The target is an archaeal YopX protein domain-containing protein.

Target sequence: MNQRETKYRAWDRIRKKMYYSAKFEFIIYSTMWFVRDRISKDILLDIGSGILMQYVGSKDKNKVEIYGGDIVENKEWGKGIVIWDEIGFDIESIKWKRRSLSDWDLPDFLKKGEVIGDIYKNKDLLKNGK

Starting nanobody, numbered sequentially along the chain: QVQLQESGGGLVQAGGSLRLSCAASERTLSIKRTGWFRQAPGREREFLAQISLQFGITYYAESVKDRTTISRDNAKNTVYLEMNNLNADDTGIYFCAAKRRRRGYEASDYDYWGQGTQVTVSS

Backbone model:
């Protein structure tokens, strides 16, 4: 069994900027975390000013890496938010196509879906038109 | 165990409105969505609306979406249903239900149910 790839991103609530662990250094302890520049080692963001999100270990249909907080649109199932829920990733539906759940498969939903934004930069995508 | 209590039912005139409340016995993070269903005698339980407690995202059955509003007040552990322009077909027992899952609209997707409150629409 291959070890699952570990990646993060963090949203800066103040600067309105997203930082990815592919480009920045993420230091994570049990009760704190911070993001720093790889060269200067300056602290850019921490738990007090930001929101940490984890890579789910899957890419969408266009090979875009999927993180917690992403909004994914799937032609078969509908639109939902990728969230970390207790001990695992789950989908909070925004607009669901009312299909039977008998063939629901989270990995398949993500792999055949498309990331269309996230809940921090694209709040308007949470509306489903009443 | 979470207990749900509906209130606000009773006799309503045709053309009037209903305003129902669903109070949960405790604030629990495991409940993700709360919805409303209704059941007329001899009929299947009908989905009306649901709301995401975390995100406030609403979904309505097509048959009632133009006259129905679901809302929540997380500080009071309460979810509300308002339905306007009532007619005789709206008579039935209205149920509040809650679920641990973030998806699904079928009655079978719901884990906890209130006892129901009777709404009777008179002409």
């Amino acid at each position: 069994m291959n070890q699952r790839e570990t990646k993060y991103r963090a949203w800066d609530r103040i600067r309105k900027k997203m930082y990815y662990s592919a480009k920045f250094e993420f230091i994570i302890y049990s009760t704190m975390w911070f993001v720093r520049d790889r060269i200067s080692k300056d602290i850019l963001l921490d738990i007090g000013s930001g929101i940490l999100m984890q890579y789910v270990g899957s890419k969408d249909k266009n090979k875009v890496e999927i993180y917690g907080g992403d909004i994914v649109e799937n032609k078969e199932w509908g639109k939902g938010i990728v969230i970390w829920d207790e001990i695992g990733f789950d989908i909070e539906s925004i607009k669901w196509k009312r299909r039977s759940l008998s063939d629901w498969d989270l990995p398949d939903f993500l792999k055949k879906g498309e990331v269309i934004g996230d809940i921090y930069k694209n709040k308007d995508l949470l509306k489903n038109g009443k | 165990q979470v207990q749900l209590q509906e209130s606000g039912g009773g006799l309503v005139q045709a053309g009037g409105s209903l305003r129902l409340s669903c109070a949960a016995s405790e604030r629990t993070l495991s409940i993700k969505r709360t919805g409303w269903f209704r059941q007329a005698p001899g009929r299947e339980r009908e989905f009306l609306a649901q709301i995401s407690l975390q995100f406030g995202i609403t979904y309505y059955a097509e048959s009632v979406k133009d006259r129905t509003t679901i809302s929540r007040d997380n500080a009071k552990n309460t979810v509300y249903l308002e339905m306007n322009n009532l007619n005789a077909d709206d008579t039935g027992i209205y149920f509040c239900a809650a679920k641990r899952r973030r998806r699904g609209y079928e009655a079978s997707d719901y884990d906890y149910w209130g006892q129901g409150t009777q709404v009777t629409v008179s002409s």

All structures and binding effects described here are computed predictions, not measurements.

Is Y59V+R102G likely to hurt the nanobody's interaction with the target? Yes, the predicted loss is large, and no reliable binding pose emerges. Tyr59 in CDR2 has no steady contact to lose, but Arg102 in CDR3 forms salt bridges with target Asp85 and Glu92, rests against Ile83 and Ile91, and hydrogen-bonds to Ser93. Losing that side chain is a plausible cause, though the mutations are not tested separately. The starting sequence remains the working design.

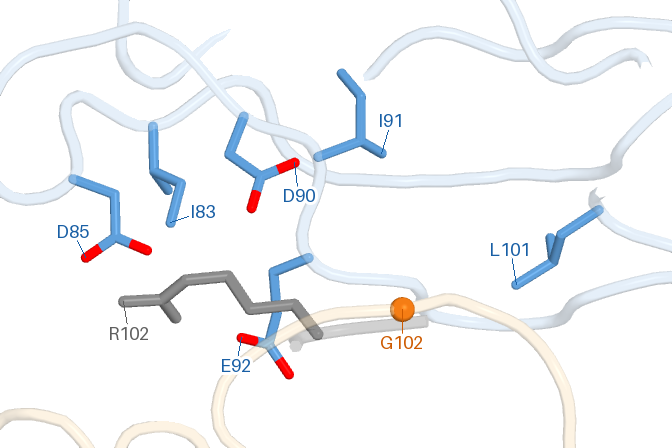
R102G is overlaid on the earlier pose near target Asp85 and Glu92, with the old side chain gray, the new residue orange and target residues blue. Dashes in these pictures mark polar contacts in a single prediction; only those that persist from model to model count as bonds in the text.

What is the binding outcome of T58P+Y105F? A steep predicted reduction, with the placement left uncertain. Thr58 in CDR2 hydrogen-bonds through its backbone to target Asn128, while Tyr105 in CDR3 lies against target Trp96 and bonds to its backbone. Proline lacks a backbone NH and phenylalanine lacks the hydroxyl, so either could remove a polar anchor. Neither is kept.

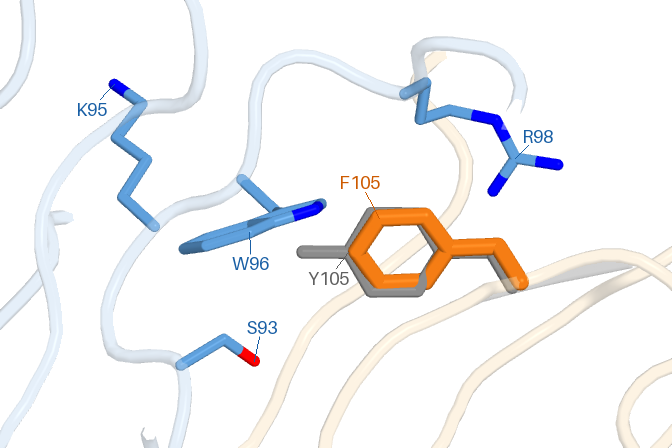
Y105F is overlaid on the earlier pose near target Lys95 and Trp96.

Would Q54R+F55Y compromise the binder's hold? Yes, probably severely, and the mutant finds no dependable pose. In CDR2, Gln54 makes no lasting contact, while Phe55 sits against target Ile81, Ile83 and Glu92. An added hydroxyl may suit that largely oily patch poorly, although the arginine could also be responsible. Both are dropped.

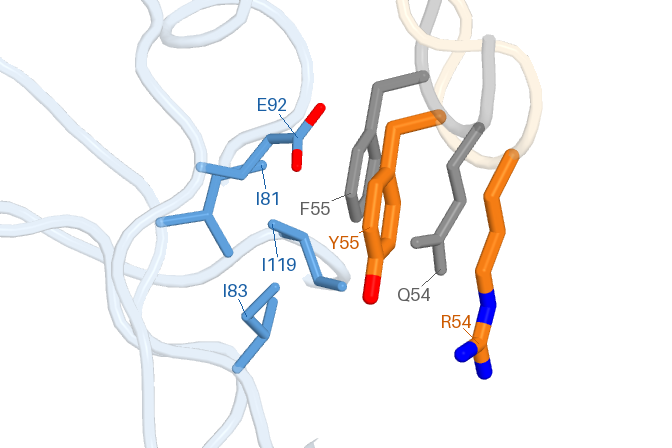
Q54R+F55Y is shown near target Ile81, Ile83 and Glu92.

Is R102D+E106Q likely to hurt the interaction? No, it is predicted to help. Position 102 gives up its salt bridges and isoleucine contacts, and the aspartate instead nestles against target Ser93 and Trp96, hydrogen-bonding to both. In CDR3, where Glu106 had no steady partner, Gln106 meets target Arg99 and Ser100 and bonds to the serine.

Elsewhere, binder Lys32 reaches target Ile83 and binder Tyr59 reaches target Lys95. Binder Arg103 trades contacts with target Ile91 and Trp96 for a backbone bond to Leu101, and binder Arg33 loses its salt bridge to target Glu92. CDR3 seems to settle into a better fit, though neither mutation can take sole credit. This becomes the working design.

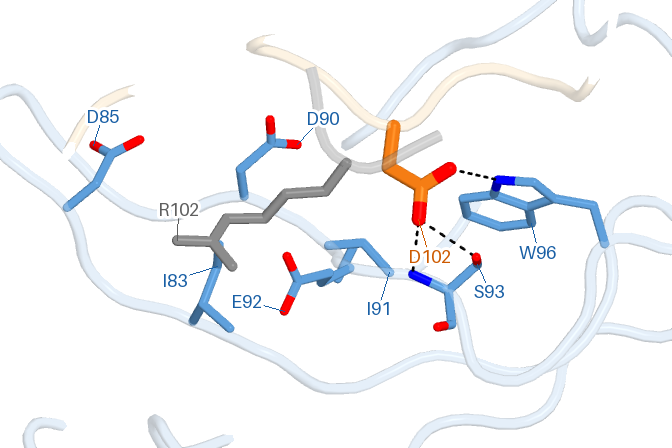
R102D is shown among target Asp85, Glu92, Ser93 and Trp96.

What does Q50L+R101Q do to binding? It brings a large predicted reduction and no trustworthy pose. Gln50 in CDR2 only grazes target Ser93, and Arg101 in CDR3 only brushes target Asp90. Such faint contacts do not explain the loss, and the pair is discarded.

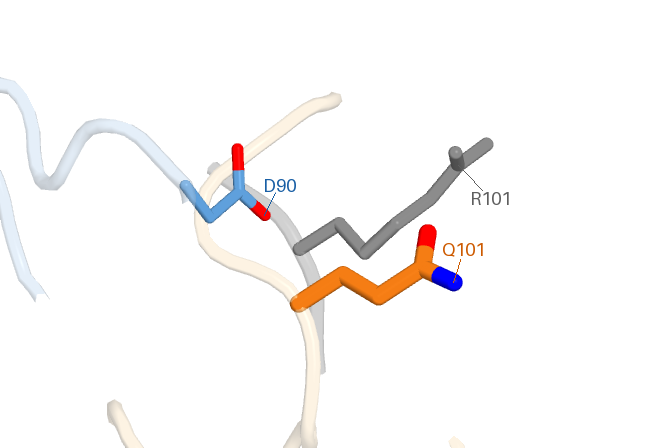
R101Q is shown beside target Asp90.

Would I57M+R103L weaken the hold? Yes, it is expected to weaken sharply, leaving the docking uncertain. Ile57 in CDR2 fits against target Ile94 and Leu126. Arg103 in CDR3 pairs with target Asp90, leans on Trp104 and bonds backbone to backbone with Leu101. Leucine cannot make the salt bridge, and flexible methionine may fit less snugly than isoleucine. Either could matter, and neither is retained.

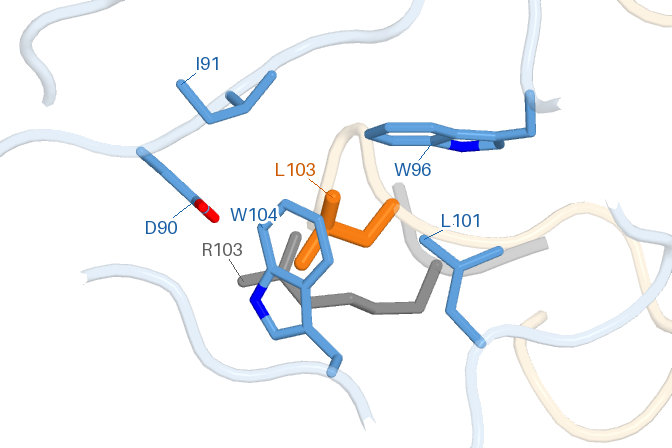
R103L is overlaid on the earlier pose near target Asp90, Leu101 and Trp104.

Is R33H likely to harm the interaction? No, the predicted improvement is large. Arg33 in CDR1 hydrogen-bonds to target Ser93, including its backbone, whereas His33 lets those bonds go and rests against target Glu92. The compact ring may be easier to accommodate than arginine's long arm and broad tip. His33 joins the working design.

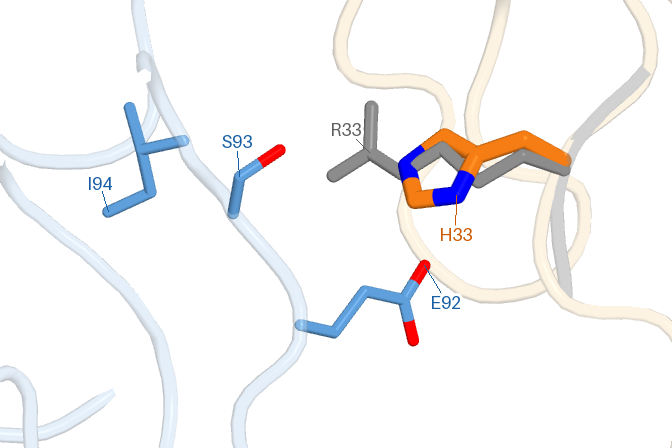
R33H is shown beside target Glu92, Ser93 and Ile94.

What is the binding outcome of T58N+Q106Y? A predicted reduction. Asn58 preserves the backbone bond to target Asn128, and Tyr106 lies against target Arg99 and Ser100 as the glutamine does. The unchanged contacts leave the decline unexplained, and the working design keeps Thr58 and Gln106.

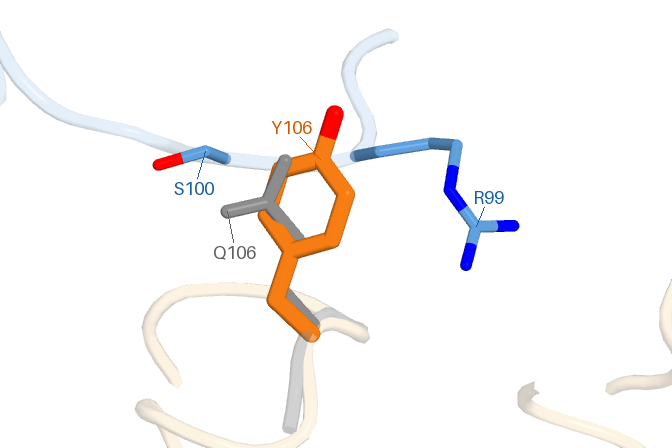
Q106Y is shown beside target Arg99 and Ser100.

Would I57W compromise the hold? Yes, the predicted damage is heavy, with no credible pose. Ile57 occupies a hydrophobic spot against target Ile94 and Leu126. Tryptophan is hydrophobic too, but its double ring is probably too bulky there. Isoleucine stays.

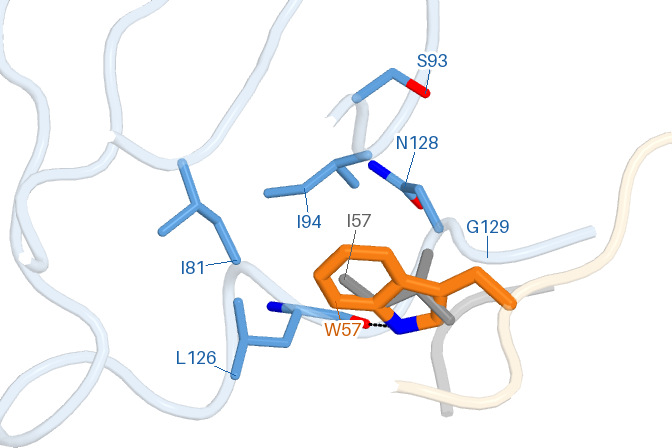
I57W is shown near target Ile94, Leu126 and Asn128.

Is Q54T+F55M likely to hurt the interaction? Yes, greatly, according to the prediction. Thr54 hydrogen-bonds to target Glu92, which Gln54 only skims, and binder Arg100 gains a salt bridge to target Asp85. However, Met55 touches target Glu92 and Ile119 while abandoning Ile81 and Ile83, and binder Ile57 loses target Leu126. The new polar bonds apparently cannot repay the lost hydrophobic contact, and the mutant is set aside.

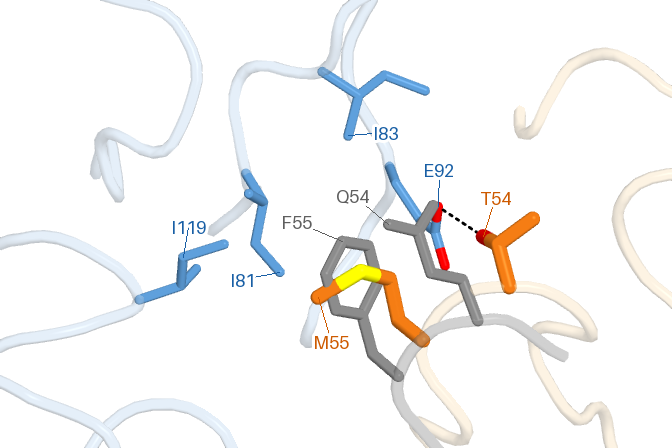
Q54T+F55M is shown among target Ile81, Ile83, Glu92 and Ile119.

How does binding fare with F55L+Y105R? It is predicted to fall steeply, with no clear docking arrangement. The mutant removes the Phe55 ring from target Ile81, Ile83 and Glu92, and the Tyr105 ring from target Trp96. Tyr105 also bonds to the backbones of target Trp96 and Arg99. Either flat aromatic surface may be hard to replace, and both are retained.

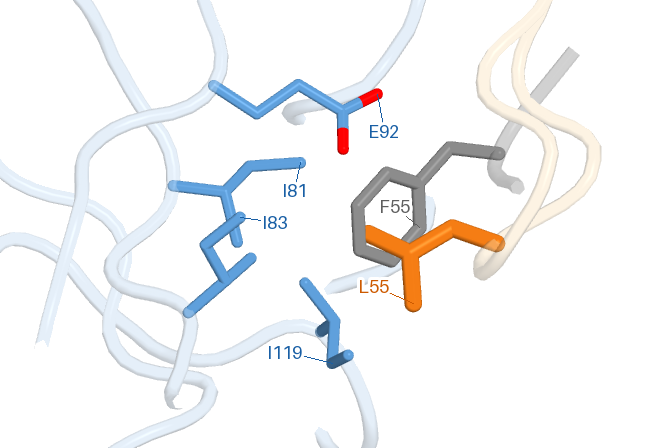
F55L is shown near target Ile81, Ile83 and Glu92.

Would H33K loosen the hold? Unlikely, as the predicted hold stays about the same. Lys33 keeps histidine's contact with target Glu92 and restores the hydrogen bonds to Ser93. Since the position does equally well with or without those bonds, arginine's drawback may be its shape rather than its charge. His33 stays in the working design.

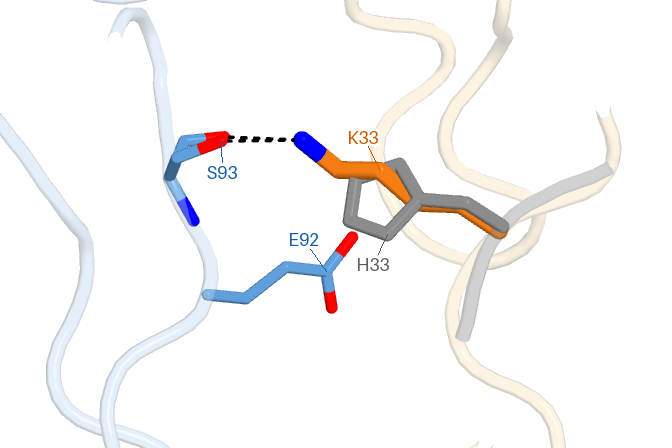
H33K is shown beside target Glu92 and Ser93.

Is Q54R+R103H likely to hurt the interaction? Yes, the computed loss is large. Position 54 merely swaps a glancing contact with target Glu92 for equally faint ones with Ile83 and Trp84. His103 still touches target Trp104 but loses the Asp90 salt bridge and the Leu101 backbone bond, while binder Asp102 no longer rests against target Trp96. Short, mostly neutral histidine probably cannot replace arginine here, though Arg54 may share the blame. Neither is adopted.

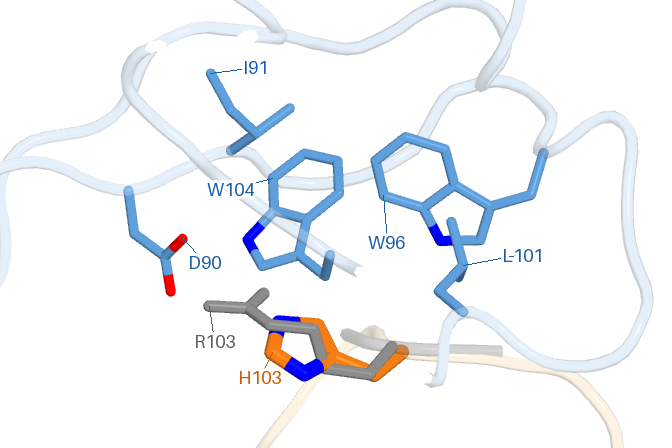
R103H is shown near target Asp90, Leu101 and Trp104.

What is the binding outcome of K99P+D102Y? A large predicted reduction. Binder position 99 in CDR3 has no steady target contact as either lysine or proline. Tyr102 lies against target Ile83, Ile91 and Glu92, giving up aspartate's bonds to Ser93 and Trp96. Binder Arg103 now only touches target Leu101, without the backbone bond. The lost bonds may be the cause, or proline may distort the loop, and both mutations are dropped.

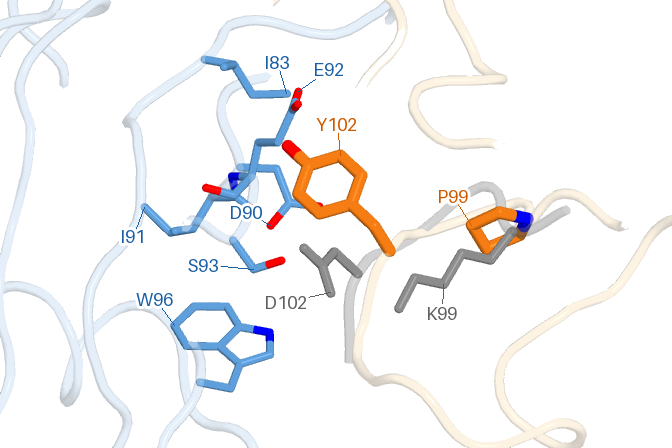
K99P+D102Y is shown with target Ile83, Ile91, Glu92, Ser93 and Trp96.

Would H33K+Y59N compromise the hold? Unlikely, as the hold is predicted to tighten. Lys33 again adds bonds to target Ser93 while staying against Glu92. In CDR2, Asn59 exchanges tyrosine's contact with target Lys95 for a hydrogen bond to the backbone of Ile94. Because H33K alone makes no real difference, the gain probably comes from Asn59, at least alongside Lys33. Both enter the working design.

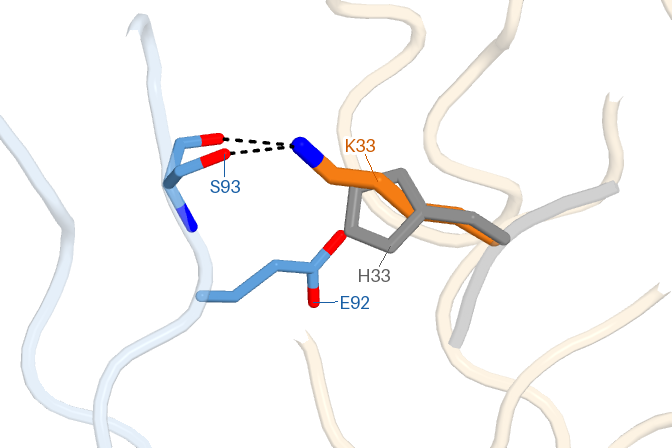
H33K is shown next to target Glu92 and Ser93.

The best design overall carries R33K+Y59N+R102D+E106Q. It is predicted to bind far better than the starting nanobody, with a confidently modelled interface.

Final sequence: QVQLQESGGGLVQAGGSLRLSCAASERTLSIKKTGWFRQAPGREREFLAQISLQFGITNYAESVKDRTTISRDNAKNTVYLEMNNLNADDTGIYFCAAKRRDRGYQASDYDYWGQGTQVTVSS

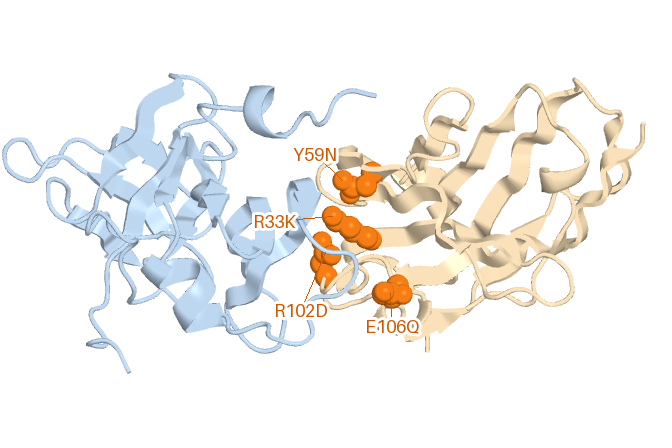
The whole final complex shows the target in pale blue and the binder in pale orange, with side chains that differ from the start as orange spheres.

Against this target, the predictions favor a binder that hydrogen-bonds along the strand from Glu92 to Trp96 and covers the hydrophobic patches beside it. Along that strand, they favor lysine or histidine over arginine at binder position 33, and small polar side chains at 59 and 102, with Asp102 accompanied by Gln106. The patches appear to suit binder Phe55 against target Ile81 and Ile83, binder Ile57 against target Ile94 and Leu126, and binder Tyr105 against target Trp96.

Binder Lys32, Arg100 and Arg103 supply positive partners for target Asp85, Glu86 and Asp90, respectively, while binder Thr58 and nearby framework residues hold the target's tail at Asn128 and Lys130. The clearest thing to avoid is a bulky ring at binder position 57. Replacing Phe55, Arg103 or Tyr105, or introducing proline into the loops, also goes with large predicted losses, although that evidence comes only from paired mutations.